Interviewer: Which surface of the target does this nanobody cover?

Designer: The modelled site spans helices, neighbouring strands and loops on a Cyclic-phosphate processing Receiver domain-containing protein from Mycobacteriales. Structures and outcomes alike are computed rather than measured, with each binding change reflecting how a prediction model rates the interface.

Interviewer: The target sequence is: MNLWVDNLRKPPDGWTWAKTSSGAIDALCFGMVERVSLDYNLGGDDTTRSVIRWMRENSVWPREIHVHCINPVRVELLTRFIDRYRK

The starting nanobody is: QLQLQESGPGLVKPSETLSLTCTVSGGSVSDSNYRWGWIRQPPGKGLEWIGHIHHSRSTRYNPSLENRVTISVDTSKNQFSLKLSSVTAADTAVYYCARGSRGRSENPNEPFVYRGQGTLVTVSS

The predicted pose of the binder on its target:
């Protein structure tokens, strides 16, 4: 399964859409996500940092983790956060 | 040992409601650590998460399906179910019931999920 985590932008065809971090975690907890693509901000105080934190805490790592934020500063921030937590 | 078994009609007419039941044995739908969900695989496509329910009746659905999906739990029968309304040929798929765990895995790429065998539902056109 391919998981798109974004509160505003629609996924590519055939991707499952989660609009919140809690929705993303619910999809991830079924162990079927092979590829996930993350925006950073999910509205209000909600971000995908909590998704990455959950992945570490539960040792759930999709085969591929991508970041699709438009802002390159947020791309680097989230990428470094992913890299630090995978170790 | 935990077993999940799908049951329901294998053939559904267009515009009608697809209805499936998952019977759980060797475990309890009331266990608060788990989510009870439905997954499908259309012919020649990847797996699609439909949604899940907690025994507290809290639900989450795939946004692409949420207007047509209802997932419910019956704790007295140790069952949970799927209703998908207004079906079309695009809803033809193998449907799996599943248990999702929010608990830890020692193996990072090992699936958390326990799935049934799957049942093919064909929407005739």

Numbering runs sequentially along each chain, with no antibody scheme. What does Ser101 to Leu do in the binder's CDR3?

Designer: This mutant is a poorer predicted binder. Neither it nor the start can be placed reliably on the target, so contacts offer no explanation. The start remains the parent, the best design so far, on which each mutant is built.

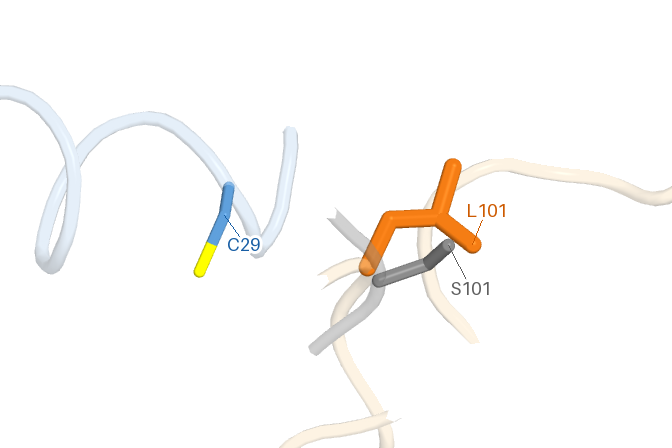
Binder Ser101 to Leu near target Cys29, with the old side chain gray, the new one orange and the target blue. Here and below, any dashes link polar atoms that lie close in one sampled model; the text follows the consensus of the predictions, so the two can differ.

Interviewer: And Gly37 to Met in CDR1, with Pro108 to Tyr in CDR3?

Designer: The pair is inferior by the score and is dropped. The binding position is still too uncertain to say why.

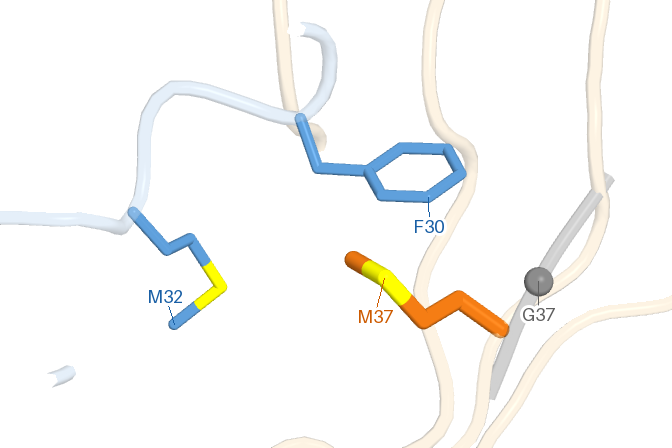
Binder Gly37 to Met, with target Phe30 and Met32.

Interviewer: What about Ser101 to Arg and Phe112 to Arg, both in CDR3?

Designer: They are expected to enhance affinity greatly, and this mutant becomes the parent. A defined pose emerges, with Arg112 resting against target Val60 and Arg101 grazing target Cys29, Trp54 and Asn58. Added positive charge may suit this surface, but neither substitution can be credited alone.

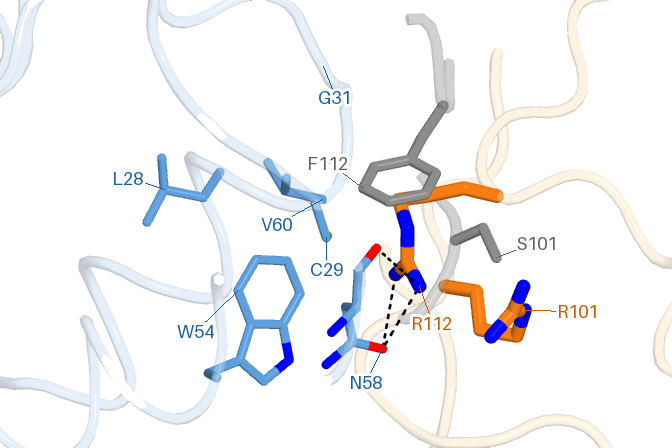
Binder Ser101 to Arg and Phe112 to Arg, with target residues including Cys29, Trp54, Asn58 and Val60.

Interviewer: How does Tyr61 to Arg in CDR2 fare alongside Arg101 to Ile?

Designer: It is predicted to destabilize the complex, so the parent stays. Position 61 loses a faint contact with target Thr16, and Ile101 no longer reaches target Asn58. Binder Pro63 gains packing against target Trp17, but binder Arg35, His52 and Arg60 each lose some, suggesting a wider shift.

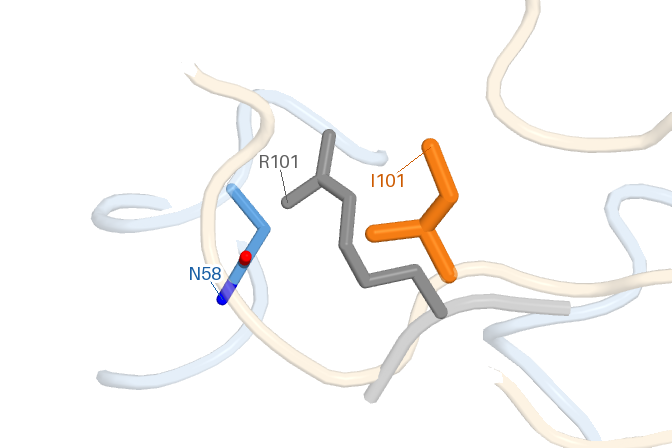
Binder Arg101 to Ile, with target Asn58.

Interviewer: What follows from Arg60 to Ser in CDR2 and Arg102 to Phe in CDR3?

Designer: A far poorer predicted binder. Ser60 gives up arginine's packing and its hydrogen bonds to the target backbone at Trp17 and Gly23. Phe102 still lies against target Ile25, but lacks the salt bridge to target Asp26 and the hydrogen bonds to Ser22 and Trp54. These polar losses may matter, though the two effects cannot be separated.

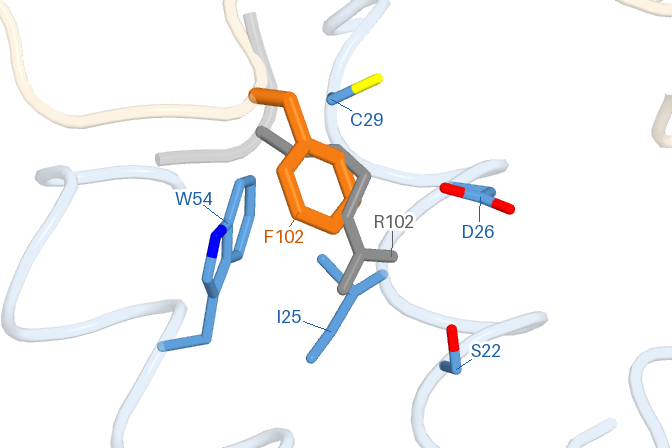
Binder Arg102 to Phe, with target Ser22, Ile25, Asp26, Cys29 and Trp54.

Interviewer: And Arg35 to Tyr alone, in CDR1?

Designer: That is expected to reduce affinity. Tyrosine keeps contact with target Asp26 and Phe30, but loses Cys29 and the salt bridge to Asp26. Binder His52 and Arg60 also lose contacts, so the rigid ring may fit poorly and displace its neighbours.

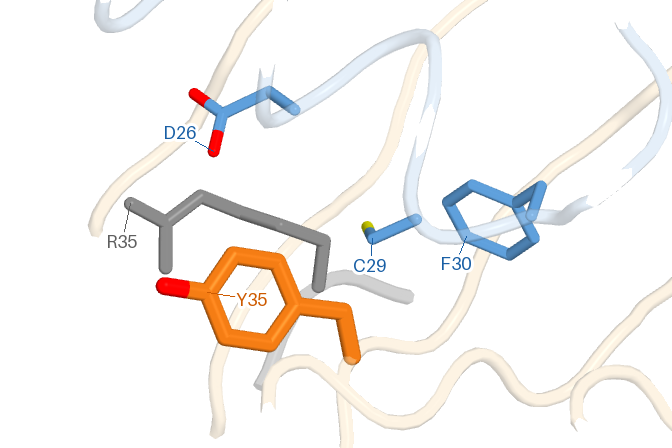
Binder Arg35 to Tyr, with target Asp26, Cys29 and Phe30.

Interviewer: Take Gly100 to Leu with Arg101 to Gln, in CDR3.

Designer: The mutant is far inferior by the score. In the parent, Gly100 just brushes target Cys29 and Phe30, whereas the mutant has no dependable placement at all. Leucine may crowd that spot, although the charge at 101 disappears too.

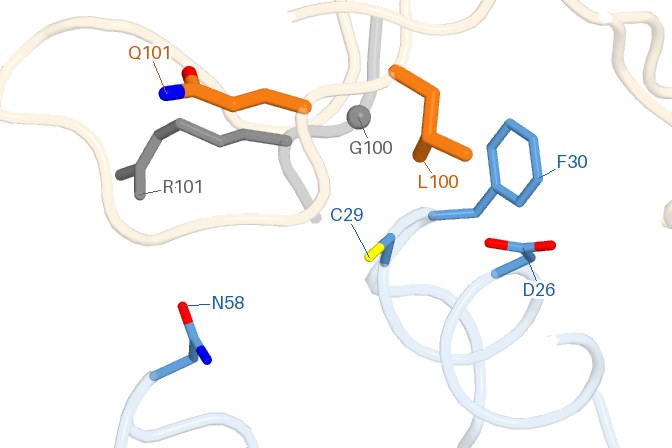
Binder Gly100 to Leu and Arg101 to Gln, with target Asp26, Cys29, Phe30 and Asn58.

Interviewer: What does Arg60 to Leu do?

Designer: It is predicted to stabilize the complex and is carried forward. Leucine keeps the packing against target Thr16 while shedding the hydrogen bonds to the backbone of target Trp17 and Gly23. Those bonds appear dispensable, perhaps because a compact nonpolar side chain covers the threonine without the cost of burying a charge.

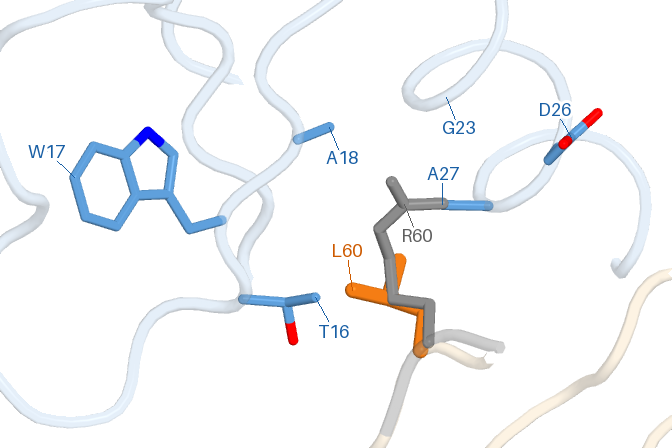
Binder Arg60 to Leu, with target residues including Thr16, Trp17 and Gly23.

Interviewer: How about Gly100 to Val with Arg101 to Met?

Designer: This pair is expected to reduce affinity sharply. Val100 presses against target Cys29 and Phe30, while Met101 loses a light contact with target Trp54. Other contacts form, but binder Arg35 loses its packing against target Asp26 and Phe30, so filling this space may disturb the surrounding fit.

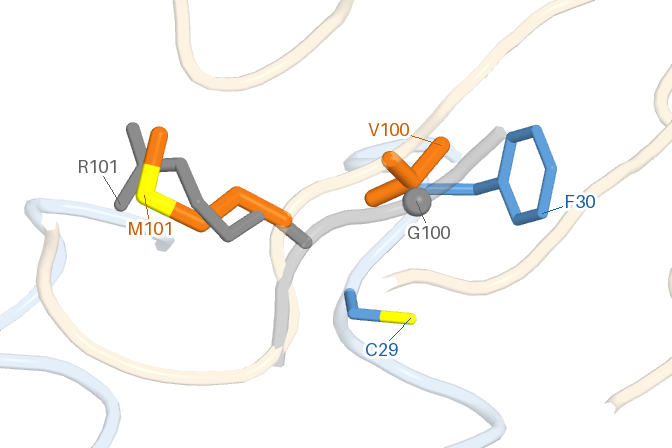
Binder Gly100 to Val and Arg101 to Met, with target Cys29 and Phe30.

Interviewer: And Arg101 to Glu by itself?

Designer: It makes a poorer predicted binder. Both side chains only skim target Cys29 and Trp54, so contacts do not explain it. A longer-range preference for positive charge is one possibility.

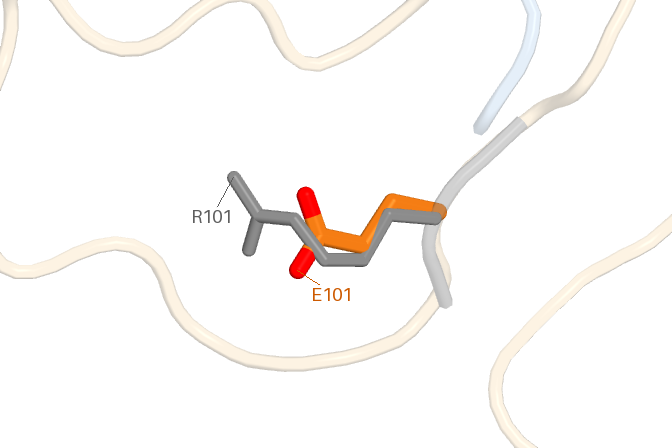
Binder Arg101 to Glu, with no target residue close enough to be drawn.

Interviewer: What happens with Arg35 to Val?

Designer: The mutant is superior by the score and becomes the parent. Valine stays against target Asp26 and Phe30 without arginine's salt bridge. Tyrosine touches the same pair yet fares worse than arginine, which suggests that a small nonpolar side chain is what fits here.

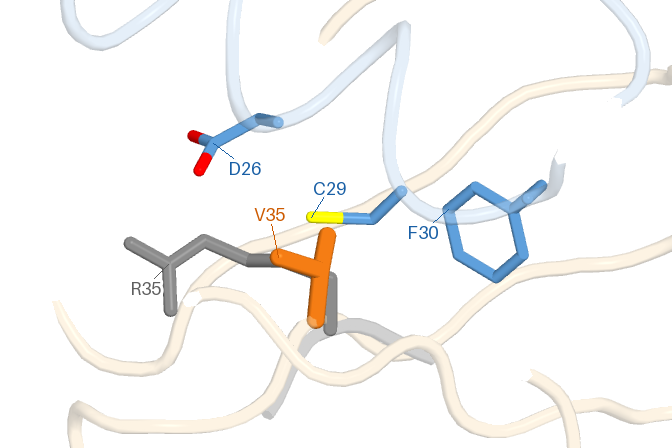
Binder Arg35 to Val, with target Asp26, Cys29 and Phe30.

Interviewer: And Val35 to Arg, combined with Arg102 to Tyr?

Designer: Together they are predicted to destabilize the complex greatly. Arg35 regains its salt bridge to target Asp26, while position 102 loses its own and lays a ring against target Ser22, Ile25 and Asp26. Undoing the valine probably contributes, and the aromatic bulk may add to the cost.

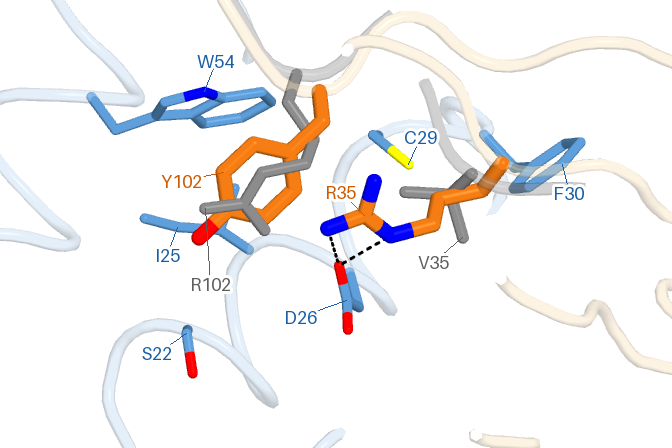
Binder Val35 to Arg and Arg102 to Tyr, with target residues including Ser22, Ile25, Asp26 and Phe30.

Interviewer: What of Gly100 to Met and Gly103 to Asn, in CDR3?

Designer: That mutant is a much poorer predicted binder. Asn103 merely grazes target Asn58, as glycine does. Met100 settles against target Cys29 and Phe30, but binder Val35 and Val113 lose their hold on Phe30. Methionine may be competing with them for the same ring.

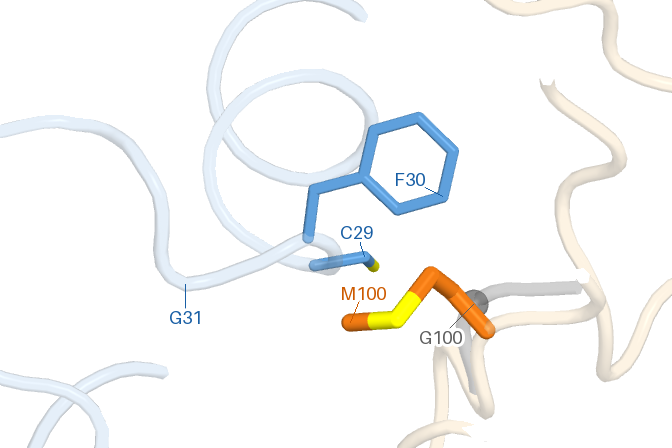
Binder Gly100 to Met, with target Cys29, Phe30 and Gly31.

Interviewer: How do His54 to Asn in CDR2 and Arg102 to Ser fare?

Designer: They are expected to enhance affinity, and both enter the parent. Binder Asn54 forms a hydrogen bond to target Asp26, which histidine hardly reaches. Ser102 gives up the salt bridge to that aspartate but keeps its backbone hydrogen bond to target Trp54, and binder Val35 gains contact with target Cys29. Asparagine may take over as the aspartate's partner, though neither substitution is isolated.

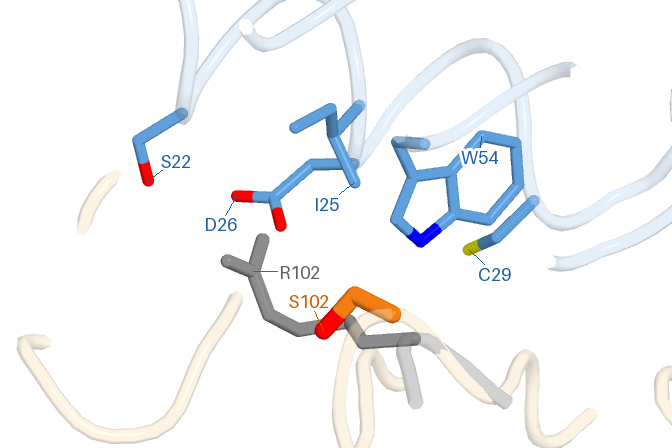
Binder Arg102 to Ser, with target Ser22, Ile25, Asp26, Cys29 and Trp54.

Interviewer: And Gly37 to Pro with Ser102 to Thr?

Designer: Predicted affinity is about the same, so the parent stays. Pro37 adds packing against target Phe30, and Thr102 against target Ile25 and Cys29. Binder Ala98 and Val35 lose packing against Phe30 and Cys29 respectively, so gains and losses may cancel.

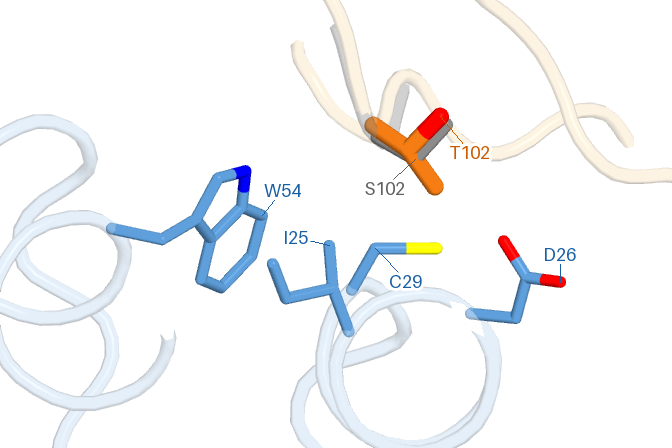
Binder Ser102 to Thr, with target Ile25, Asp26, Cys29 and Trp54.

Interviewer: What does Asn54 to Lys do?

Designer: It is roughly level by the score and is not kept. Lysine replaces the hydrogen bond to target Asp26 with packing and a salt bridge, and binder Ser102 also bonds to that aspartate. Either a neutral or a charged partner seems to serve.

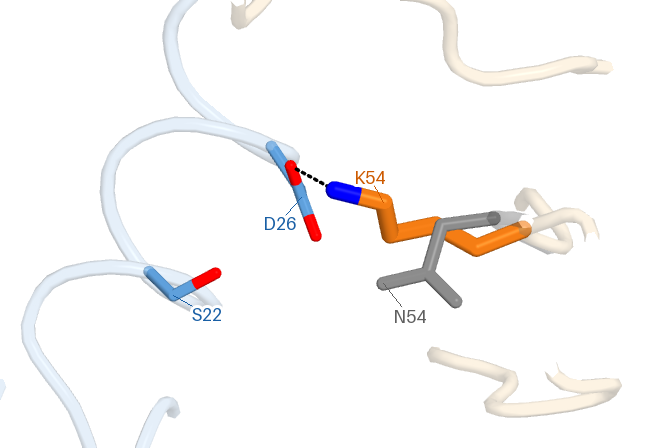
Binder Asn54 to Lys, with target Ser22 and Asp26.

Interviewer: Which design is best overall?

Designer: The one carrying Val35, Asn54, Leu60, Arg101, Ser102 and Arg112, a far better predicted binder than the start, with a confidently modelled interface.

Its sequence is: QLQLQESGPGLVKPSETLSLTCTVSGGSVSDSNYVWGWIRQPPGKGLEWIGHINHSRSTLYNPSLENRVTISVDTSKNQFSLKLSSVTAADTAVYYCARGRSGRSENPNEPRVYRGQGTLVTVSS

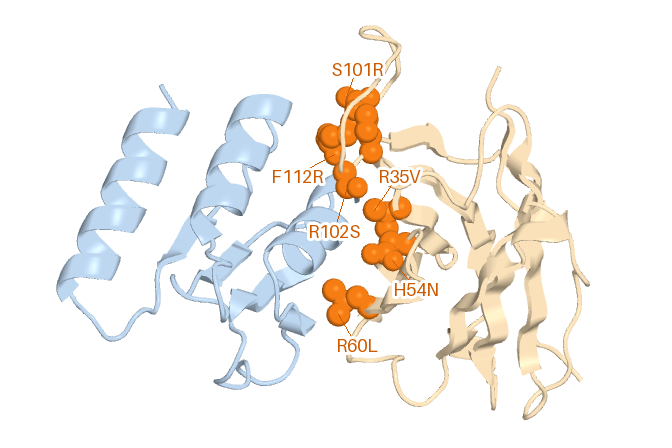
The whole final complex, with the target pale blue, the binder pale orange and side chains that differ from the start as orange spheres.

Interviewer: So what does this target want from a binder?

Designer: The predictions favor close, largely nonpolar cover of target Phe30, supplied by binder Val35, His52, Ala98 and Val113. Binder Leu60 and framework residues Trp49 and Pro63 cover target Thr16, while binder Ile39 and Trp49 meet target Met32. For target Asp26, asparagine or lysine at binder position 54 serves about equally.

In CDR3, they favor the arginine pair at 101 and 112, with Arg112 lying against target Val60 and bonding to the backbone of target Cys29. Position 102 can be small, since its backbone makes the bond to target Trp54.

They disfavor tyrosine at binder position 35 and leucine or glutamate at 101. Replacing Gly100 or putting an aromatic ring at 102 also looks costly, though that evidence comes only from paired substitutions. Throughout, fit appears to count for more than extra salt bridges.